# Designing a nanobody against a Eubacterium Se/S carrier-like protein

The target is a putative Se/S carrier protein-like domain-containing protein from Eubacterium.

Target sequence: MKEQDYYLLTFANTHAAMMAEGILKGLFEITIIPTLREISAGCGISIAIKALDIENVLKQLKTAKFDEALMDTYAVHHRDGKICPEPVCSK

Starting nanobody, numbered sequentially along the chain: QVQLQESGGGLVQAGGSLRLSCAASGSISSFFMMGWYRQAPGKQRELVAVILDGETNYADSVKGRFTISRDNAKNTVYLQMDSLRPEDTAVYYCNAVGDPKDLKQYWGQGTQVTVSS

The two are predicted to dock like this:
Amino acid sequence: MKEQDYYLLTFANTHAAMMAEGILKGLFEITIIPTLREISAGCGISIAIKALDIENVLKQLKTAKFDEALMDTYAVHHRDGKICPEPVCSK
Amino acid sequence: QVQLQESGGGLVQAGGSLRLSCAASGSISSFFMMGWYRQAPGKQRELVAVILDGETNYADSVKGRFTISRDNAKNTVYLQMDSLRPEDTAVYYCNAVGDPKDLKQYWGQGTQVTVSS
């Protein structure tokens, strides 16, 4: 049973966001959204990832040698009209 | 069924302006996110602008010249394009996500924007 609605990848800068998008595009269903106002990040664009895909997405980024120090991952729930992102710390 | 239809494209001289519209119709009455992408010949499709709950973001190449806005009552997203340059020449695609819980994306067929020097 999934506990979150989707995951959100946030980035330190626009270059990192564009690189991650390029690695994942065509392999996964990814969605570009404005970084949620509840999250403080260096880059105003984020990548939304289906909950079922997150493990394989993170594995693909590792395989492509993406610099994960430039990225954070959030699990996002929509509750009672509020958007509730929670950081995912383990990499 | 969801259908996105772009309009407002055309030929314009450098320095000019255009306003693109994208009207959504079908089974979804409210969208989580709407946005614009573009694809020039021989290039990959790239993000232009996105809007979610009043928050906007833009590609660096268009910041200060393009403005995304949204009319929720009409299920329509707009792209105001000012100070157009020849490098803005592309097919512009409307994009939307209806429900954040499944993240299904919808795409329009595209509208051509051509900026002559």

Every structure and outcome here is a computational prediction, and none has been checked by experiment.

## 1. Position 103

What happens when L103->T puts a small polar side chain in the nanobody's CDR3?

Result: The candidate underperforms its parent, the starting design, by a wide margin in silico. L103 rests against target Y6, A48, I49 and K50, whereas the threonine version cannot be placed reliably. Threonine is probably too short or too polar for this spot, so leucine stays.

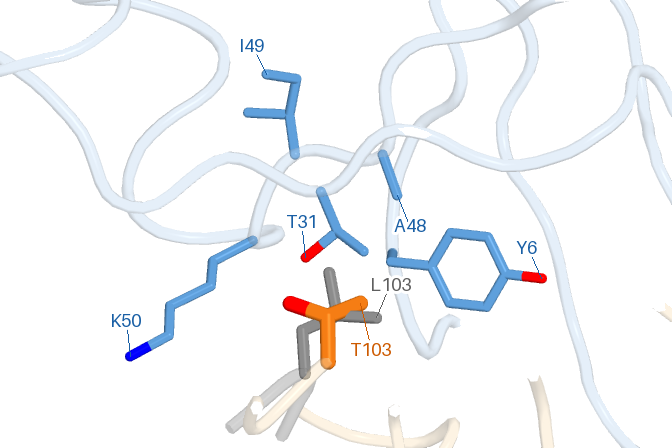
L103->T near target Y6, A48, I49 and K50, with the old side chain gray, the new one orange and target residues blue. Each close-up shows one of several predicted models, with close polar atoms joined by dashes; the description keeps to bonds found in a majority of the models.

## 2. Position 57

How does the nanobody fare with an aromatic ring in CDR2, through N57->Y?

Result: It outperforms the parent in silico. N57 touches target G44 and I45 and hydrogen-bonds to the G44 backbone. Tyrosine gives up the bond but keeps both neighbors, while binder Q105 loses some contact with target T31. Covering this surface with a larger side chain may be worth more than the bond. This candidate becomes the parent.

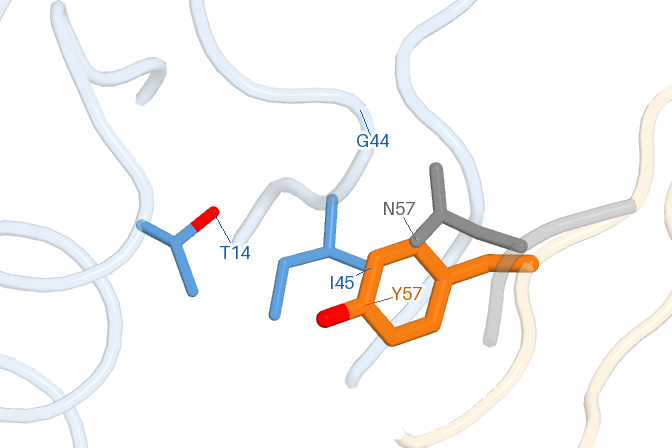
N57->Y beside target T14, G44 and I45.

## 3. Positions 32, 52 and 101

What do F32->L in CDR1, L52->A in CDR2 and K101->P in CDR3 do together?

Result: The trio outperforms the parent in silico. The pose shifts, and residue 32 moves from target Y6 and H78 to I33 and P34. The smaller A52 keeps target P34 but releases I33, and P101 adds target H78 to lysine's contact with D5.

Binder M33 now meets target I32, I33 and P34, while binder V50 leaves P34 and binder E55 loses its salt bridge to target R37. Smaller side chains may let the nanobody settle differently on this nonpolar strand, though no single substitution can take the credit. All three carry forward.

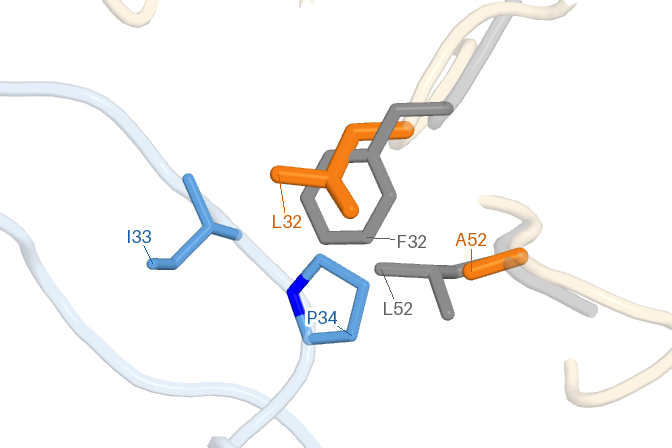
F32->L and L52->A at target I33 and P34, with the old binder overlaid on the new pose.

## 4. Position 103

What follows if L103->G removes this CDR3 side chain altogether?

Result: In silico, the candidate underperforms heavily. The parent's L103 now lies against target Y6 and I33, and with glycine no dependable pose emerges. Together with the threonine result, this suggests a need for hydrophobic bulk here. Leucine is retained.

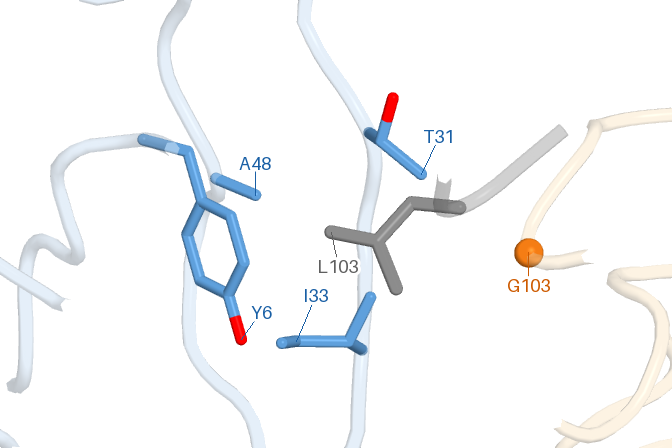
L103->G near target Y6, T31, I33 and A48, with the variant overlaid on the parent's pose.

## 5. Positions 33 and 100

What is the effect of pairing M33->T in CDR1 with P100->Y in CDR3?

Result: The pair outperforms the parent in silico. T33 keeps methionine's contacts with target I33 and P34 and hydrogen-bonds to the backbone of target I32. Where P100 touches target Y6 and H78, tyrosine reaches L36, H78 and I83.

Binder L47, V50 and D53 gain contacts with target E21, I32 and P34, respectively, and binder P101 leaves target D5. A hydroxyl suits an exposed strand backbone and a ring suits nonpolar neighbors, so either substitution could be responsible. Both enter the new parent.

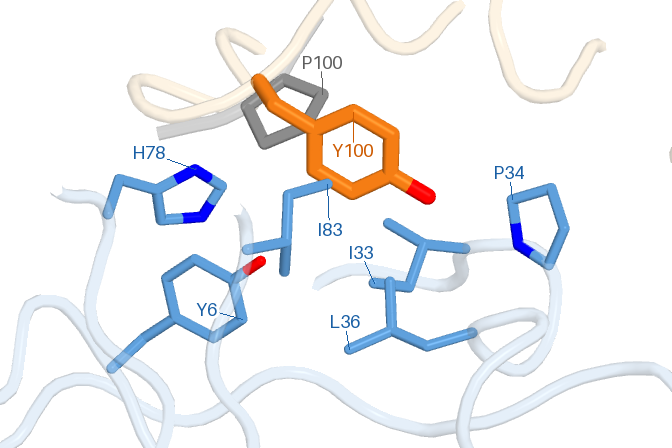
P100->Y among target Y6, I33, P34, L36, H78 and I83.

## 6. Positions 55 and 101

How does a charge reversal in CDR2, E55->R, combine with P101->Y in CDR3?

Result: This candidate underperforms in silico and is dropped. Residue 55 has no lasting target contact in either form. Y101 keeps proline's contact with target H78 and adds I83. Binder Y100 leaves H78 for target I33 and P34 and gains a backbone hydrogen bond with target Y6. These contacts do not show which substitution is costly.

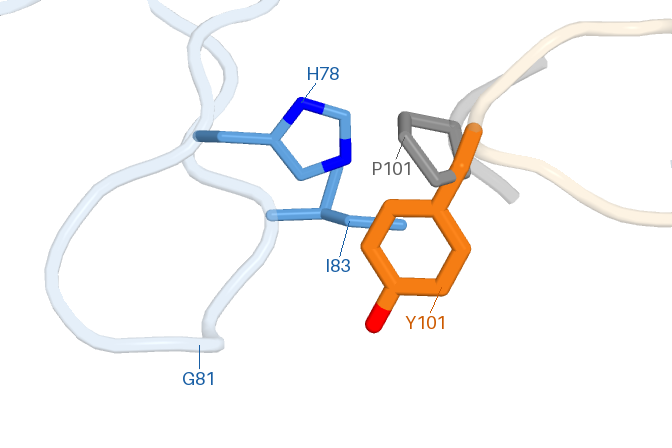
P101->Y beside target H78, G81 and I83.

## 7. Positions 56 and 101

What if P101->Y is paired instead with T56->P in CDR2?

Result: The candidate matches the parent in silico, and the parent stays. Residue 56 remains off the interface, and Y101 touches target H78. Binder Y100 again trades H78 for target I33 and the bond with Y6. Binder V50 gains target I45, while binder R45 loses a backbone hydrogen bond to target K25. Tyrosine at 101 therefore seems tolerable in some contexts.

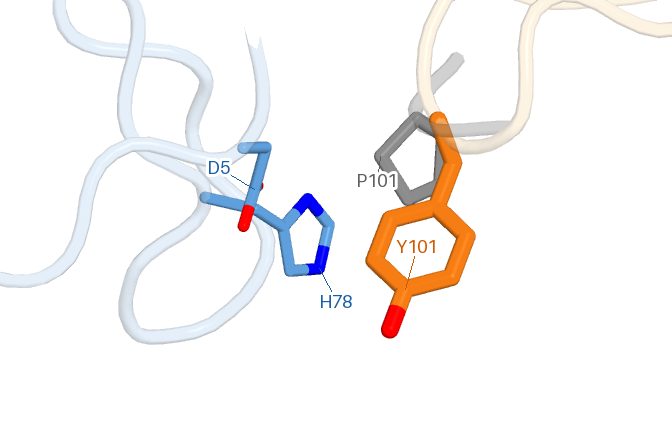
P101->Y near target D5 and H78.

## 8. Position 102

What does removing a negative charge from CDR3 with D102->T do?

Result: Performance in silico is essentially unchanged. Neither aspartate nor threonine makes persistent contact with the target, which probably explains the indifference. The parent keeps D102.

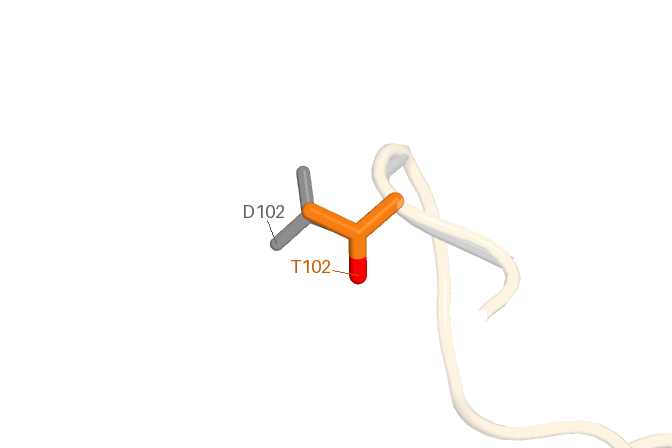
D102->T, with no target residue close enough to be drawn.

## 9. Positions 33 and 101

How does the design respond to T33->G in CDR1 alongside P101->N in CDR3?

Result: It underperforms severely in silico. In the parent, T33 bonds to the target I32 backbone and touches I33 and P34, while P101 meets target H78. The candidate has no trustworthy pose. Losing threonine's side chain or proline's rigidity could each be responsible, and neither substitution is kept.

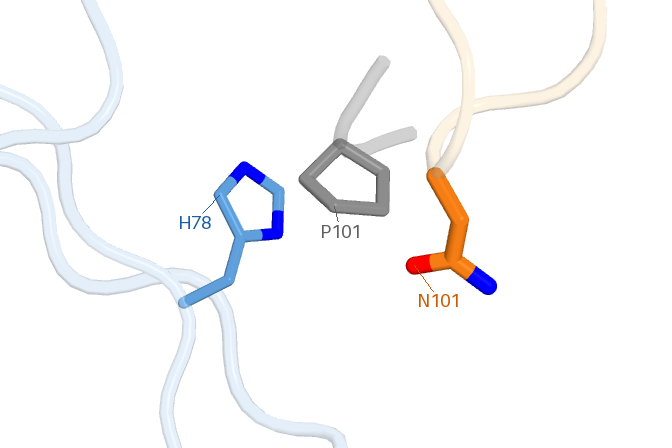
P101->N near target H78, with the variant overlaid on the parent's pose.

## 10. Position 105

What happens when Q105->L swaps a CDR3 amide for a hydrocarbon side chain?

Result: The candidate greatly underperforms in silico. Q105 hydrogen-bonds to target T31 and the backbone of I30, and also lies against T31. Leucine's side chain can form neither bond, a likely reason why its binding mode is left unresolved. Glutamine remains.

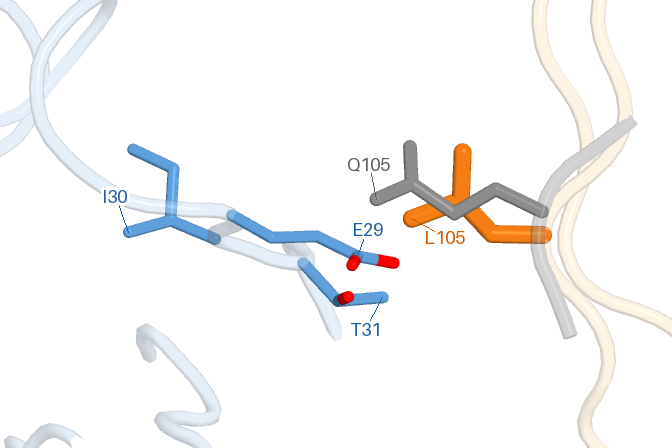
Q105->L near target E29, I30 and T31, with the variant overlaid on the parent's pose.

## 11. Positions 56, 101 and 102

What comes of combining T56->P, P101->Y and D102->T?

Result: The combination is level with the parent in silico and is not adopted. Residues 56 and 102 still have no stable target partner, and Y101 keeps target H78. Binder Y100 exchanges H78 for the backbone bond with target Y6, while binder V50 and L103 pick up target I45 and A48, respectively. Additional contacts need not mean a better design.

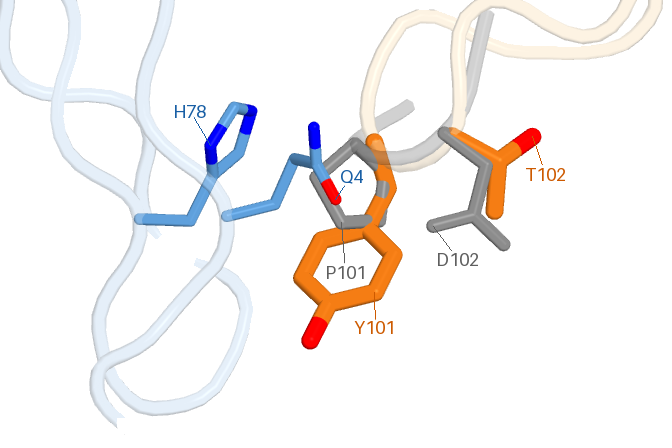
P101->Y and D102->T near target Q4 and H78.

## 12. Position 101

How does a flexible, nonpolar side chain fare in CDR3 with P101->M alone?

Result: It underperforms in silico, so proline stays. M101 touches target G81 as well as H78. Binder Y100 stops resting against H78 but gains target I33 and backbone hydrogen bonds with Y6 and H78. Binder R45 loses its bond to target K25. Similar changes occur in candidate 7 without penalty, so the contacts do not explain the decline.

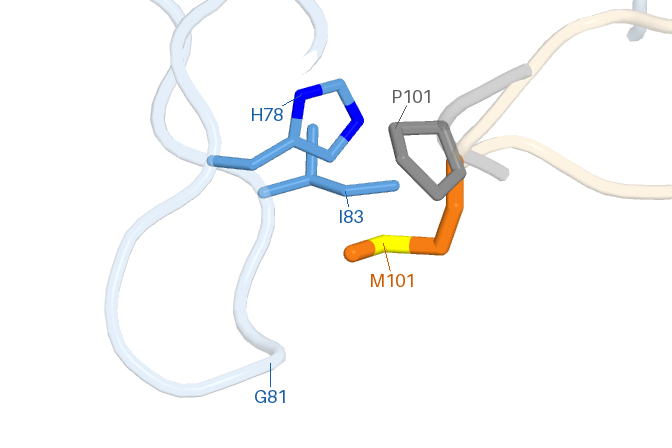
P101->M beside target H78, G81 and I83.

## 13. Position 57

What does a smaller, more polar ring do in CDR2, through Y57->H?

Result: In silico, the two are about equal. The parent's Y57 covers target T14, C43, G44 and I45. Histidine keeps T14 and I45 and adds a hydrogen bond to T14, which may offset its reduced coverage. Binder V50 switches from target I32 to I45. The parent is unchanged.

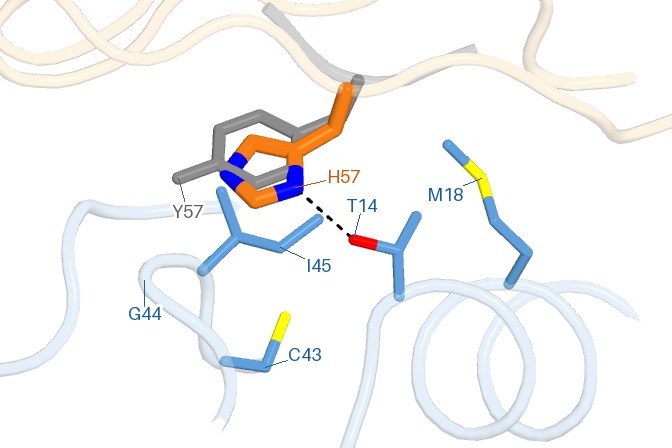
Y57->H among target T14, M18, C43, G44 and I45.

## 14. Positions 32, 97 and 105

What results from L32->Y in CDR1 together with V97->T and Q105->W in CDR3?

Result: The set underperforms by a large margin in silico and is discarded. In the parent, L32 touches target P34, and V97 and Q105 both meet target T31. The candidate's placement is too uncertain to read contacts from. Losing glutamine's hydrogen bonds would fit the Q105->L result, but the other substitutions may also contribute.

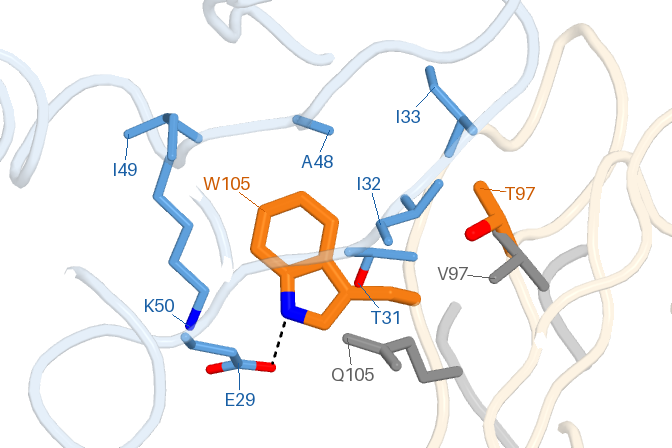
Q105->W and V97->T near target E29, T31, I32, I33 and A48.

## 15. Positions 57, 58 and 100

What happens when Y57->K and Y58->L in CDR2 join Y100->R in CDR3?

Result: The candidate underperforms in silico, and all three tyrosines stay. K57 bonds to target T14 and keeps I45 but loses C43 and G44. Residue 58 only grazes target M18 either way. R100 retains target L36, H78 and I83 and adds a hydrogen bond to the P34 backbone.

Binder T33 shifts from target I33 and P34 toward I32, among other rearrangements. Placing charges against largely nonpolar surfaces may cost more than the new bonds return, though no substitution is isolated.

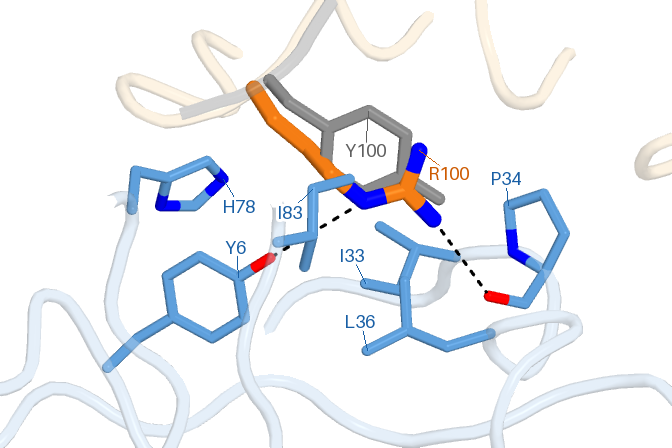
Y100->R among target Y6, I33, P34, L36, H78 and I83.

## 16. Position 33

How does the interface respond to a negative charge in CDR1, from T33->D?

Result: The candidate underperforms sharply in silico. T33 bonds to the target I32 backbone and sits against I33 and P34, but aspartate yields no credible pose. Since uncharged methionine and threonine both fit here, burying a carboxylate on this nonpolar strand is the likely problem. Threonine is kept.

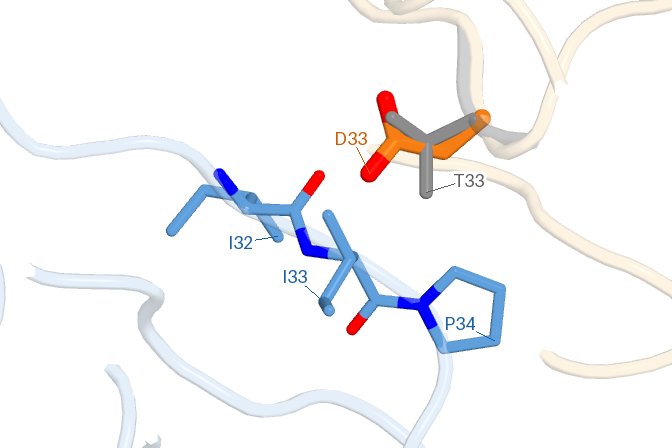
T33->D at target I32, I33 and P34, with the variant overlaid on the parent's pose.

## 17. Position 58

What does shrinking a CDR2 side chain with Y58->V do?

Result: The candidate ties with the parent in silico and does not replace it. Tyrosine only brushes target M18, and valine makes similarly faint contact with T14 and M18. This peripheral position appears to contribute little.

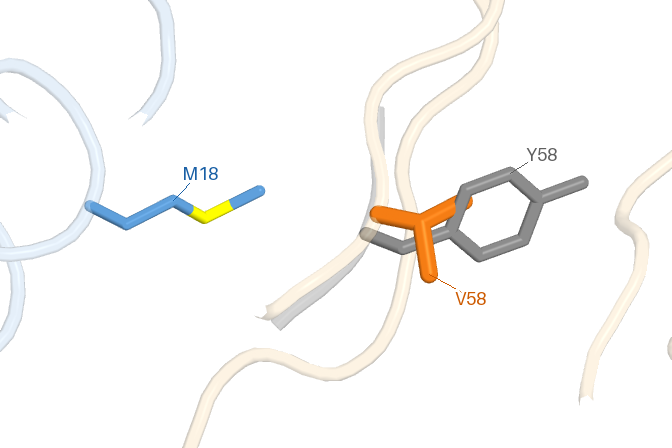
Y58->V near target M18.

## 18. Position 32

What is the effect of moving a side-chain branch in CDR1 with L32->I?

Result: Little changes in silico, and leucine stays. Isoleucine adds target I33 to leucine's contact with P34, while binder T33 moves from those two residues toward target I32. The neighbors seem simply to divide the same surface differently.

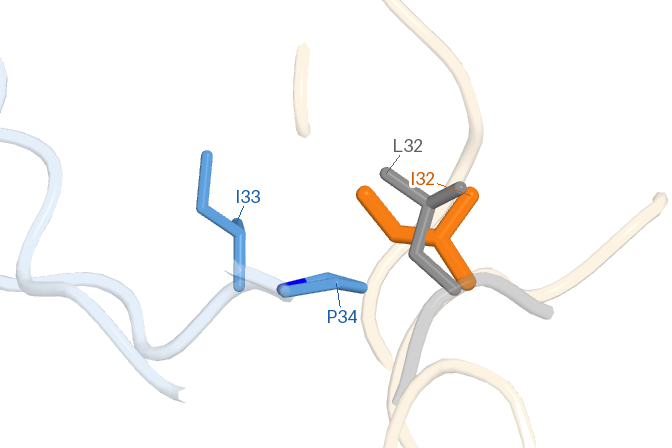
L32->I against target I33 and P34.

## 19. Position 57

How does an aliphatic side chain compare with the CDR2 ring in Y57->L?

Result: The two perform comparably in silico, so the parent stands. Leucine keeps target T14 and I45 and trades C43 and G44 for M18. Binder E55 picks up target G44 and I45, binder T33 shifts toward target I32, and binder R45 loses its bond to target K25. An aromatic ring appears unnecessary at 57.

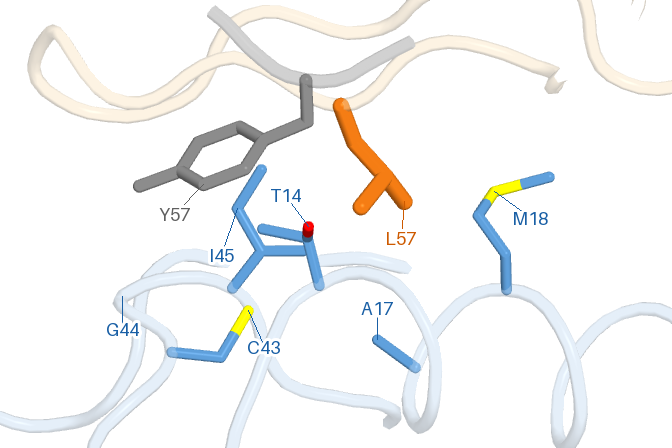
Y57->L among target T14, A17, M18, C43, G44 and I45.

## The final design and what the target wants

The best design is candidate 5, which carries F32->L, M33->T, L52->A, N57->Y, P100->Y and K101->P. It far outperforms the starting nanobody in silico, and its interface is predicted with confidence.

Final sequence: QVQLQESGGGLVQAGGSLRLSCAASGSISSFLTMGWYRQAPGKQRELVAVIADGETYYADSVKGRFTISRDNAKNTVYLQMDSLRPEDTAVYYCNAVGDYPDLKQYWGQGTQVTVSS

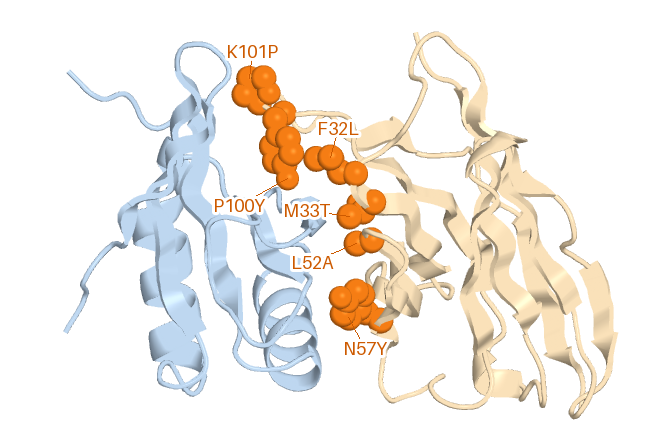
The final complex, with the target pale blue, the binder pale orange and side chains that differ from the start as orange spheres.

The predictions favor a binder that follows the target from I30 to P34, pairing nonpolar contact with a few hydrogen bonds. The clearest preferences are hydrophobic bulk at binder 103 against target Y6 and I33, glutamine at 105 bonding to target I30 and T31, and an uncharged residue such as threonine at 33 beside the target I32 backbone.

Around this core, the models favor leucine or isoleucine at binder 32 and a small residue at 52 over target P34. They also favor Y100 and P101 around target H78, although A52, Y100 and P101 each arrive alongside other substitutions. Tyrosine, histidine and leucine all suit binder 57, against target T14 and I45. Framework residues R45, L47 and D60 extend the modelled interface to target K25, M18 and E21, and H15, respectively, but their importance is untested.

Binder positions 56, 58 and 102 appear tolerant. The predictions argue against shrinking L103, removing the hydrogen bonds of Q105, placing aspartate at 33 or putting methionine at 101.